# Mutating a minibinder against a heavy metal-responsive regulator

The target was a heavy metal-responsive transcriptional regulator from Alphaproteobacteria, possibly just one domain of the full protein. The site was a mostly helical surface, with hydrophobic side chains bordered by charged residues and loops.

Target sequence: MVPVMLISQIAKQTGVTKDAIRHYVNLGLLRPTPRRAGSRVYKDFSEQDSERLKWIIMGKSLGFTLSEIEHYLTMFMDNNLSREDAAEMFRAKLSEVEDRINQLQTIKARLTEKLETTYSE

The starting design was a 70-residue minibinder: PASEEEREEFKRIAEELEDKVVRAIISNDDDDDGFVKAVDQALKLFEIALLARRGGFEEALALLRRLARQ

Structure prediction before any mutation:
């Protein structure tokens, strides 16, 4: 027996909104199977879909975009992500974060100067 | 090869820890310590899962058991 969940069940289990889950399905990040029950067609979310959803949430918390998650998660779930691939993934994200920090430091300097020149006592 | 019992144990523990991390992230608490803890746990869970998929299942299970006790 293969356990499955409706969208309402996986949303309740994880706390992720149904709209977000639908978005992830549209992007191919979640791959529920359709099932006919009487006059309705339901989307059945598998245990693998639940695992994918949790990795999506965790990856977003680390600053990965959904596009990056689609790429790396596909490799990961297909057993095509080597230890070297994972290291490069983290190095690339670290470089991006470092660039963002540098940009924010520049903005901070500009705002500090503005306050000191325009709004000083 | 890992026993069916060990595979079920890994899945159960991993799911429990993943649920806790996801819940912490989604709760969006303003606690900076909560964010750091969630990030640390997500990274540890990723490394354990990667090890398990690369043929190191028994080592990954041992690490997962240890993580669950902390």
């Amino acid at each position: 027996m293969v356990p499955v969940m409706l969208i309402s069940q996986i949303a309740k289990q994880t706390g992720v909104t149904k709209d977000a889950i639908r978005h992830y399905v549209n992007l191919g990040l979640l791959r529920p199977t359709p099932r006919r029950a009487g006059s309705r067609v339901y989307k059945d979310f598998s245990e693998q879909d639940s695992e994918r959803l949790k990795w999506i949430i965790m990856g977003k918390s680390l600053g990965f975009t959904l596009s990056e998650i689609e790429h790396y998660l596909t490799m990961f779930m297909d057993n095509n992500l080597s230890r070297e691939d994972a290291a490069e993934m983290f190095r690339a994200k670290l470089s991006e974060v470092e660039d963002r920090i540098n940009q924010l430091q520049t903005i901070k300097a500009r705002l500090t100067e503005k306050l000191e020149t325009t709004y000083s006592e | 090869p890992a026993s069916e019992e060990e595979r079920e144990e890994f899945k159960r523990i991993a799911e429990e820890l993943e649920d806790k991390v996801v819940r912490a992230i989604i709760s969006n608490d303003d606690d900076d310590d909560g964010f750091v803890k969630a990030v640390d746990q997500a990274l540890k869970l990723f490394e354990i899962a990667l090890l398990a998929r690369r043929g190191g299942f028994e080592e990954a299970l041992a690490l997962l058991r240890r993580l669950a006790r902390q």

All the complexes here were computer models, so every binding outcome was a prediction and none was measured.

The binder met the site with two helices. Helix 1 lay along the target's Gln13 to Val16 stretch and its Lys54, Ile57 and Met58, while helix 2 reached Trp55, Leu62 and the region from Phe76 to Phe90. Each mutant was built from and compared with the template, meaning the best design up to that point. All mutations were in the binder.

## 1. K11F

Relative to the template, K11F greatly weakened the predicted association with the target. Lys11, on helix 1, had formed a salt bridge with the target's Glu47, and the mutant could not be placed reliably. Phenylalanine offered that carboxylate no positive charge, which may explain the loss. The starting design remained the template.

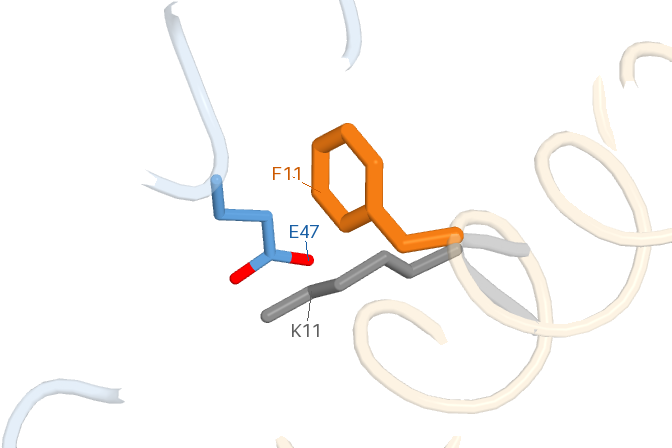
K11F overlaid on the earlier design's pose near target Glu47, with the old side chain in gray, the new one in orange and target residues in blue. Dashes in these pictures mark polar contacts in a single prediction; the text goes by what most predictions agree on, which may be fewer bonds.

## 2. K37R

On a quick pass, K37R seemed binding-neutral in the model. Neither lysine nor arginine made a lasting contact with the target from this helix 2 position, and the charge stayed the same. The mutation was not kept.

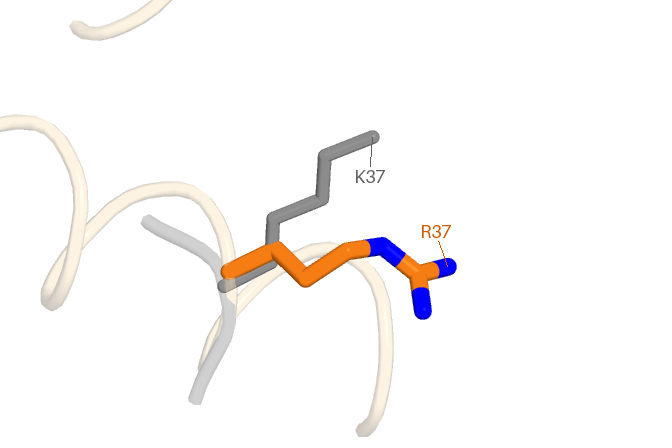
K37R, with no target residue near enough to be drawn.

## 3. R23L and E47S

For the R23L/E47S mutant, predicted binding deteriorated sharply. Arg23 on helix 1 had hydrogen-bonded to the backbone of the target's Lys12 and Gln13, and the binder's Glu47 on helix 2 had paired with the target's Arg83. Leucine could not donate those bonds and serine had no charge. No dependable complex emerged, and this mutant could not show which change mattered. Both were dropped.

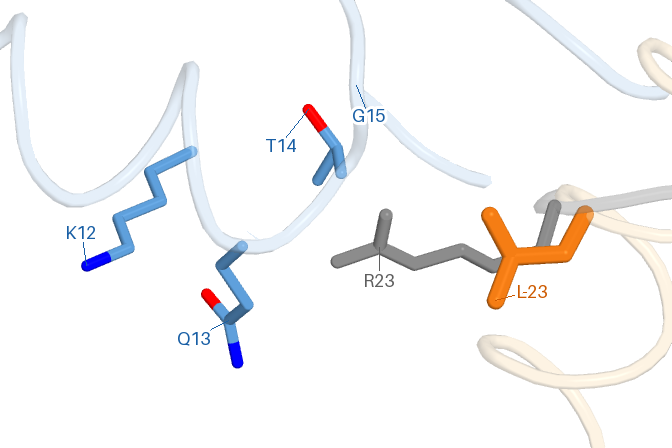
R23L overlaid on the earlier pose, beside target Lys12, Gln13, Thr14 and Gly15.

## 4. V22Y and R23Q

Compared with the template, V22Y with R23Q was predicted to weaken the association severely. Val22 had nestled among the target's Thr14, Lys54 and Ile57, a space that may have been too tight for tyrosine. Glutamine also shortened and neutralized the side chain at 23. The mutant's placement was too uncertain to separate these effects, and neither mutation was kept.

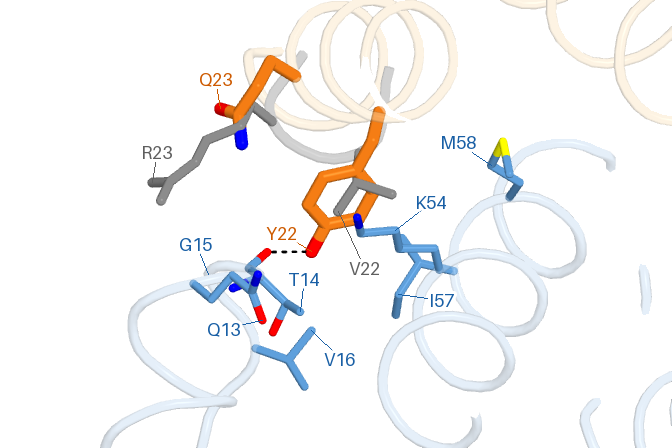
V22Y and R23Q near target Gln13 to Val16, Lys54, Ile57 and Met58.

## 5. V22F and R54Y

V22F with R54Y seemed to hurt modeled binding badly. An aromatic ring again replaced the compact Val22, and tyrosine replaced the helix 2 arginine that had rested against the target's Arg83. There was no trustworthy pose, and the pair was discarded. Similar results with two aromatics suggested crowding at 22, although each had come with a second mutation.

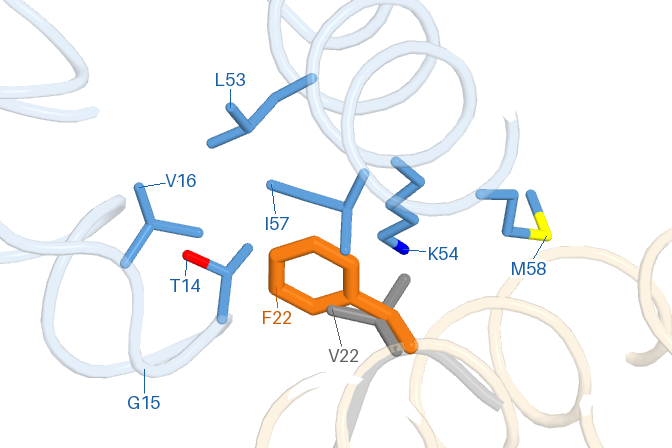
V22F overlaid on the earlier pose, among target Thr14 to Val16, Leu53, Lys54, Ile57 and Met58.

## 6. I26V and A42S

For the I26V/A42S mutant, predicted binding improved. Ile26 on helix 1 had touched the target's Gly15, Val16 and Ile57, and the shorter valine kept Gly15 and Val16 but lost Ile57. On helix 2, Ser42 sat against the target's Met58 as alanine had. These contacts did not explain the gain, and neither mutation could be credited alone. This mutant became the template.

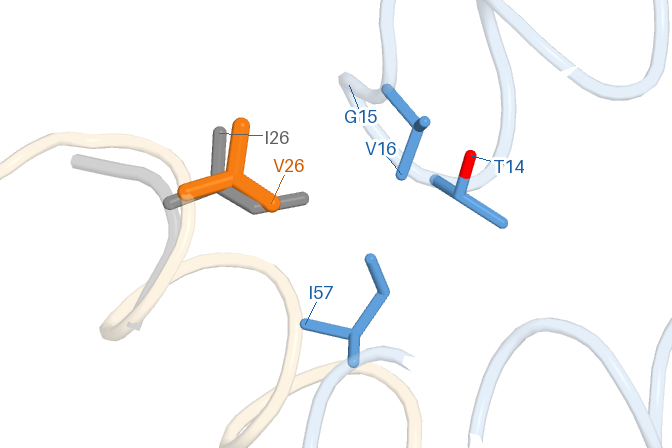
I26V beside target Thr14, Gly15, Val16 and Ile57.

## 7. I25V

Against the new template, I25V weakened the predicted association. Ile25 on helix 1 had spanned the target's Ile57, Met58 and Ser61. Valine, one carbon smaller, no longer reached Met58, and that lost hydrophobic contact probably outweighed a new one between the binder's Arg23 and the target's Thr14. Ile25 stayed.

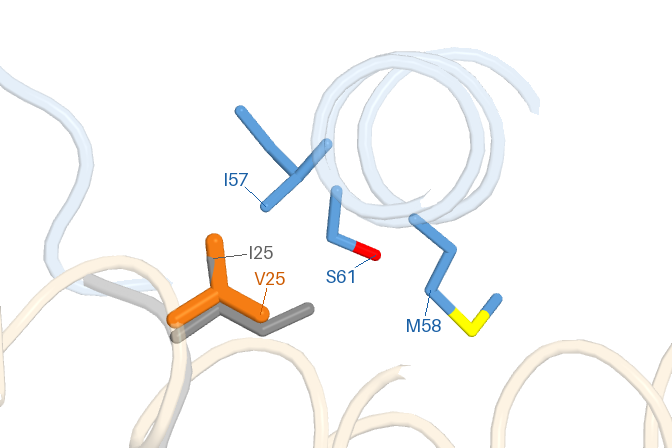
I25V next to target Ile57, Met58 and Ser61.

## 8. E18M

A quick look at E18M suggested that it helped predicted binding. Glu18 on helix 1 had only grazed the target's Lys54, Trp55 and Met58, whereas methionine settled against all of them. A flexible, nonpolar side chain likely suited the indole ring, the neighboring methionine and the hydrocarbon stem of the lysine better than a carboxylate did. E18M joined I26V and A42S in the template.

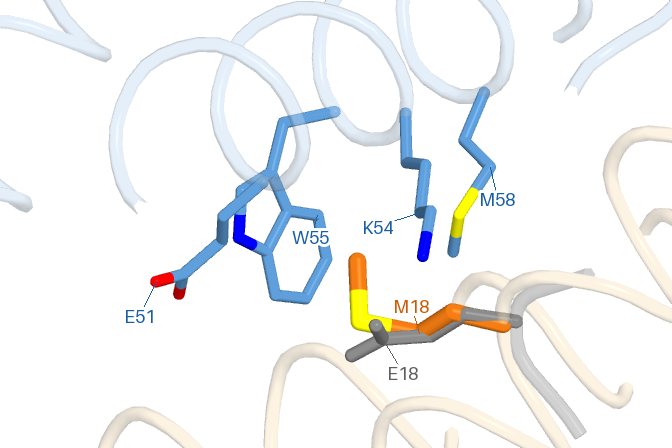
E18M with target Glu51, Lys54, Trp55 and Met58.

## 9. F35H

For the F35H mutant, binding probably persisted unchanged, going by the model. Phe35 on helix 2 had only brushed the target's Ser61, and histidine did the same. With so little contact, a more polar ring apparently had little to gain or lose. The template kept Phe35.

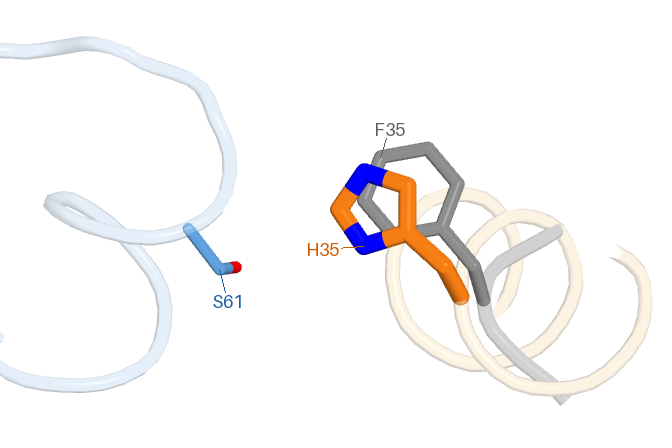
F35H near target Ser61.

## 10. D19E

Relative to the template, D19E did not appreciably alter the predicted association. Asp19 on helix 1 had formed a salt bridge with the target's Lys54, while the longer glutamate lay against the target's Gln13 instead. Either the bridge contributed little or the new contact made up for it. Asp19 was retained.

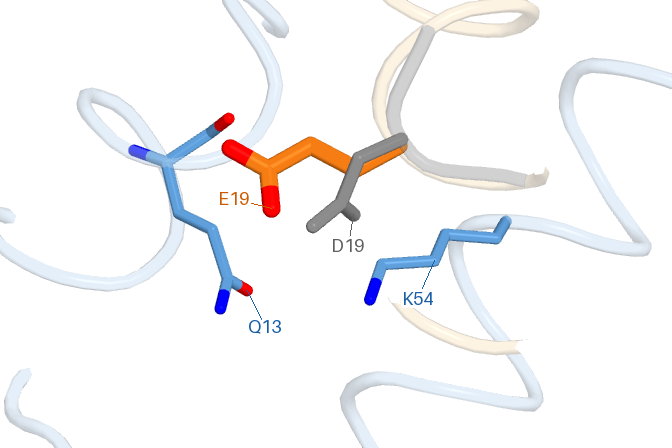
D19E with target Gln13 and Lys54.

## 11. M18P and L50Q

At first glance, M18P with L50Q seemed very damaging to predicted binding. Met18 had covered the target's Lys54, Trp55 and Met58, and Leu50 on helix 2 had leaned on the target's Phe76 and Leu81. Proline could have disrupted helix 1, and glutamine put a polar amide against a greasy patch. Either might explain why the model found no convincing complex, and both were rejected.

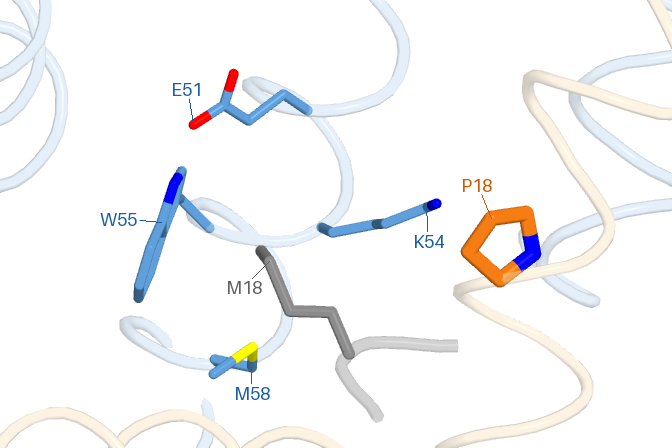
M18P overlaid on the earlier pose, with target Glu51, Lys54, Trp55 and Met58.

## 12. R23L

With R23L alone, predicted binding stayed about the same. Arg23 had hydrogen-bonded to the backbone of the target's Gln13, while leucine merely skimmed Gln13, Thr14 and Gly15. That bond therefore looked dispensable here. This pointed toward E47S, or the combination, as the trouble in mutant 3, although the template had changed since then. Arg23 stayed.

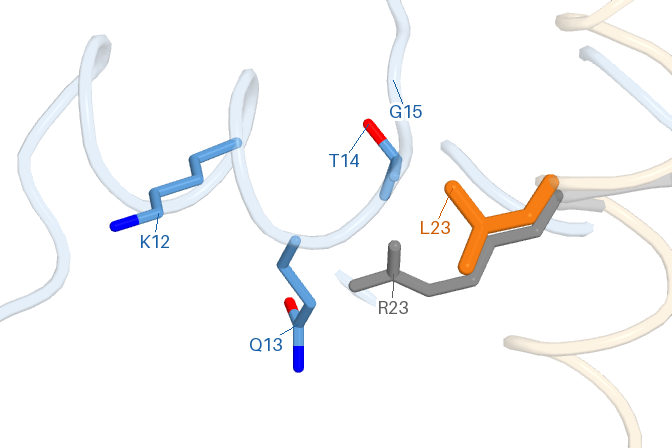
R23L beside target Lys12, Gln13, Thr14 and Gly15.

## 13. M18L

Compared with the template, M18L weakened the modeled association. Leucine kept methionine's contacts with the target's Trp55 and Met58 but lost Lys54. Being hydrophobic was apparently not enough, and methionine's longer, unbranched chain probably fitted this surface better. Met18 was retained.

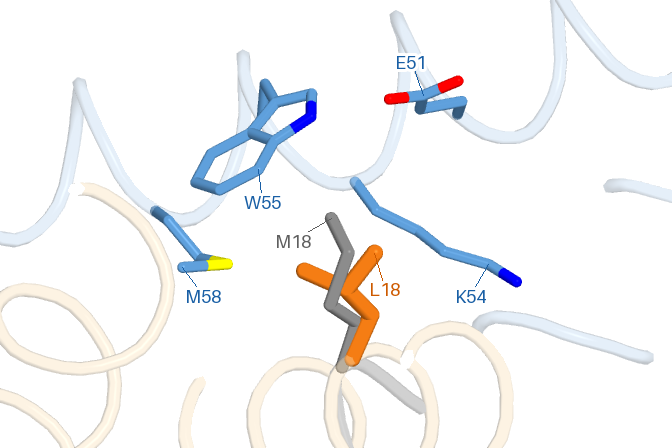
M18L among target Glu51, Lys54, Trp55 and Met58.

## 14. E47D and R54Q

On a quick pass, E47D with R54Q seemed neutral for predicted binding. In this template the binder's Glu47 no longer paired with the target's Arg83 and only grazed Phe90, and aspartate made no persistent contact. Gln54 traded arginine's contact with the target's Ser82 for a hydrogen bond to the Leu81 backbone. Both positions appeared to tolerate these polar swaps, but neither was adopted.

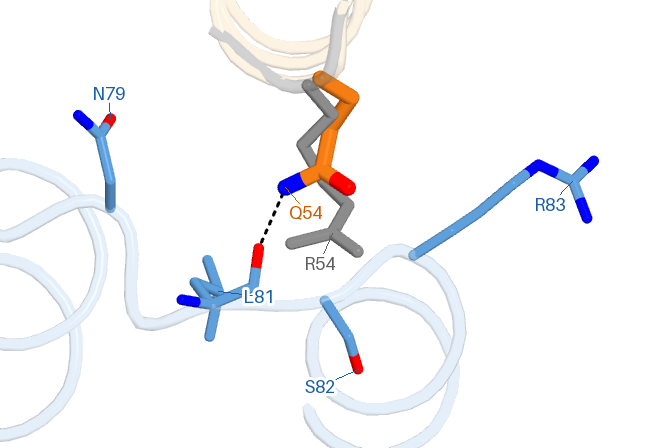
R54Q near target Asn79, Leu81, Ser82 and Arg83.

## 15. R53Q and R54F

For the R53Q/R54F mutant, predicted binding deteriorated. Arg53 on helix 2 had formed a salt bridge with the target's Glu51, hydrogen-bonded to Asn79, and both touched Phe76 and Met77 and bonded to their backbone. Glutamine held on to Phe76 and Asn79 but lost Glu51 and Met77. Phe54 kept the target's Ser82 and added Leu81. The lost charge and reach at 53 were the likelier cause, though R53Q was not tested alone. The template was unchanged.

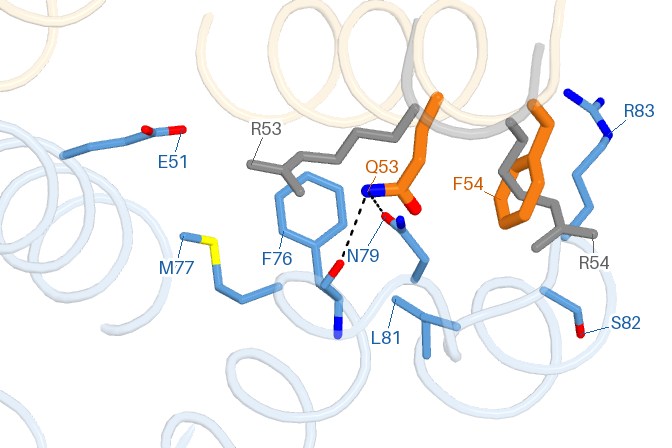
R53Q and R54F with target Glu51, Phe76, Met77, Asn79 and Leu81 to Arg83.

## 16. E15D and E47F

Relative to the template, E15D with E47F greatly weakened the predicted association. Glu15 on helix 1 had sat close to the target's like-charged Glu47, and aspartate kept that negative charge on a shorter arm. The binder's own Glu47, previously just brushing the target's Phe90, became a bulky aromatic. The mutant could not be positioned reliably, and the old contacts gave no clear reason. Both mutations were dropped.

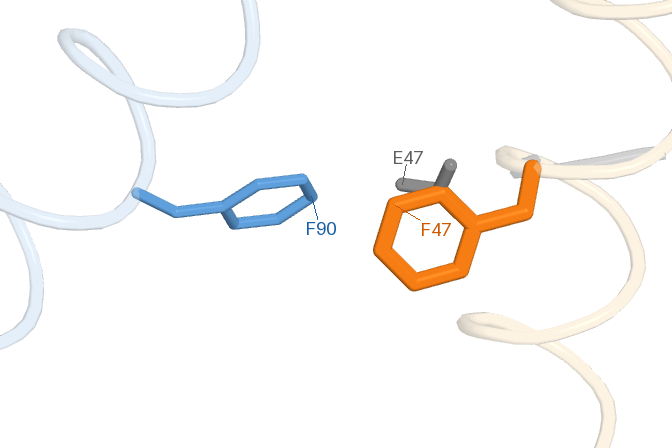
E47F overlaid on the earlier pose, near target Phe90.

## 17. V26L and F46L

V26L with F46L seemed to cost a great deal of predicted binding. Phe46 on helix 2 had filled a hydrophobic pocket lined by the target's Trp55, Phe76, Leu81, Ala86, Met89 and Phe90. Leucine reached only Trp55 and Phe90. Leu26 kept the target's Gly15 and added Val16 and Ile57, the same partners the original isoleucine had.

Elsewhere, the target's Leu62 met the binder's Ser42 instead of Val39, Arg53 lost the target's Met77, and Arg54 came near the target's like-charged Arg83. An underfilled pocket was the most plausible cause, though Leu26 could have contributed. Neither mutation was kept.

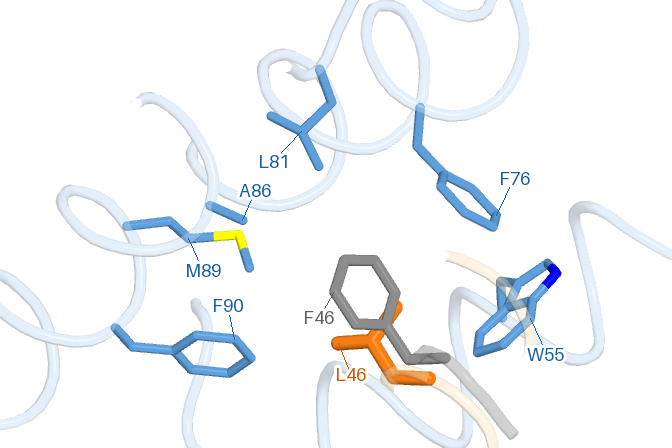
F46L among target Trp55, Phe76, Leu81, Ala86, Met89 and Phe90.

## 18. L50D

For the L50D mutant, predicted binding fell steeply. Leu50 had lain against the target's Phe76 and Leu81, and with aspartate there the model gave no credible placement. Burying a carboxylate against nonpolar side chains is costly, which probably explained this result and fitted the loss seen in the mutant carrying L50Q. Leu50 stayed.

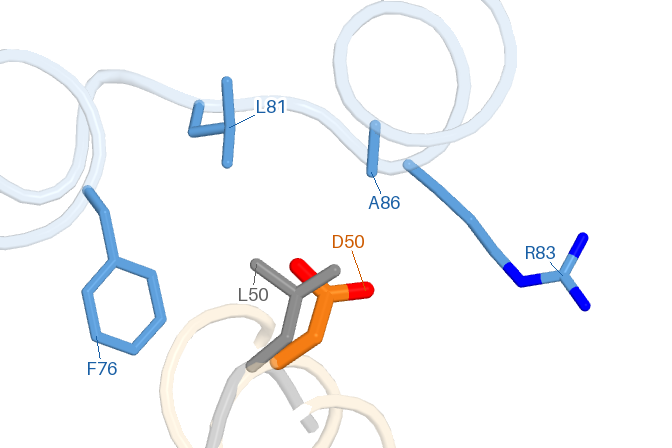
L50D overlaid on the earlier pose, with target Phe76, Leu81, Arg83 and Ala86.

## 19. F35W

Against the template, F35W left the predicted association essentially unaltered. Tryptophan, like phenylalanine and histidine, made only glancing contact with the target's Ser61. The binder's Arg23 picked up the target's Thr14, and Arg54 swapped its Ser82 contact for a bond to the Asn79 backbone, with no evident net benefit. The mutation was not adopted.

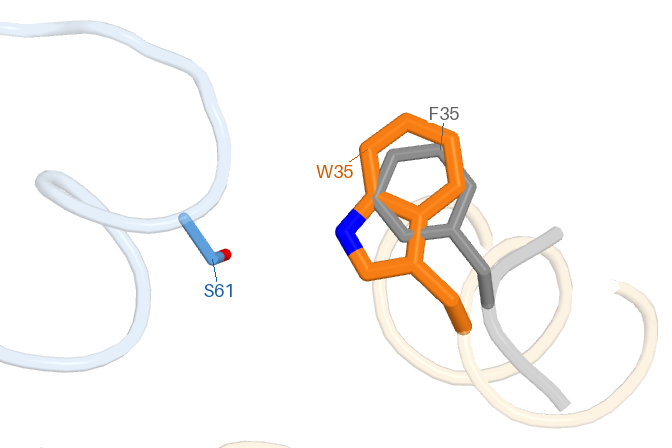
F35W near target Ser61.

## The best design

The best design was mutant 8, carrying E18M, I26V and A42S. It was predicted to bind better than the starting design, and its interface was modeled with confidence.

Final sequence: PASEEEREEFKRIAEELMDKVVRAIVSNDDDDDGFVKAVDQSLKLFEIALLARRGGFEEALALLRRLARQ

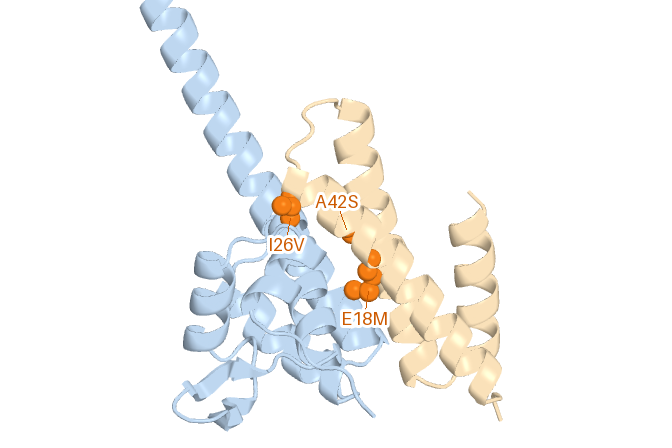
The whole final complex, with the target in pale blue, the binder in pale orange and side chains that differ from the start as orange spheres.

## What this target wanted from a binder

The predictions favored closely fitted hydrophobic side chains on both helices. On helix 2, that meant an aromatic at 46 for the pocket around the target's Trp55, Phe76 and Phe90, and a nonpolar residue such as leucine at 50. On helix 1, it meant a long, flexible methionine at 18, a compact valine at 22, and isoleucine at 25 to reach the target's Met58. Val26 and Ser42 were favored as a pair.

Around that core, the models favored positive charges facing the target's acids: Lys11 for Glu47 and, less certainly, Arg53 for Glu51. Binder positions 19, 23, 35 and 37 tolerated the single mutations tried, and 47 and 54 accepted aspartate and glutamine together.

The clearest things to avoid, by these predictions, were phenylalanine in place of Lys11, an acid at 50, and shorter side chains at 18 or 25. Aromatics at 22 or 47, proline at 18 and leucine at 46 also looked risky, though each was seen only alongside another mutation.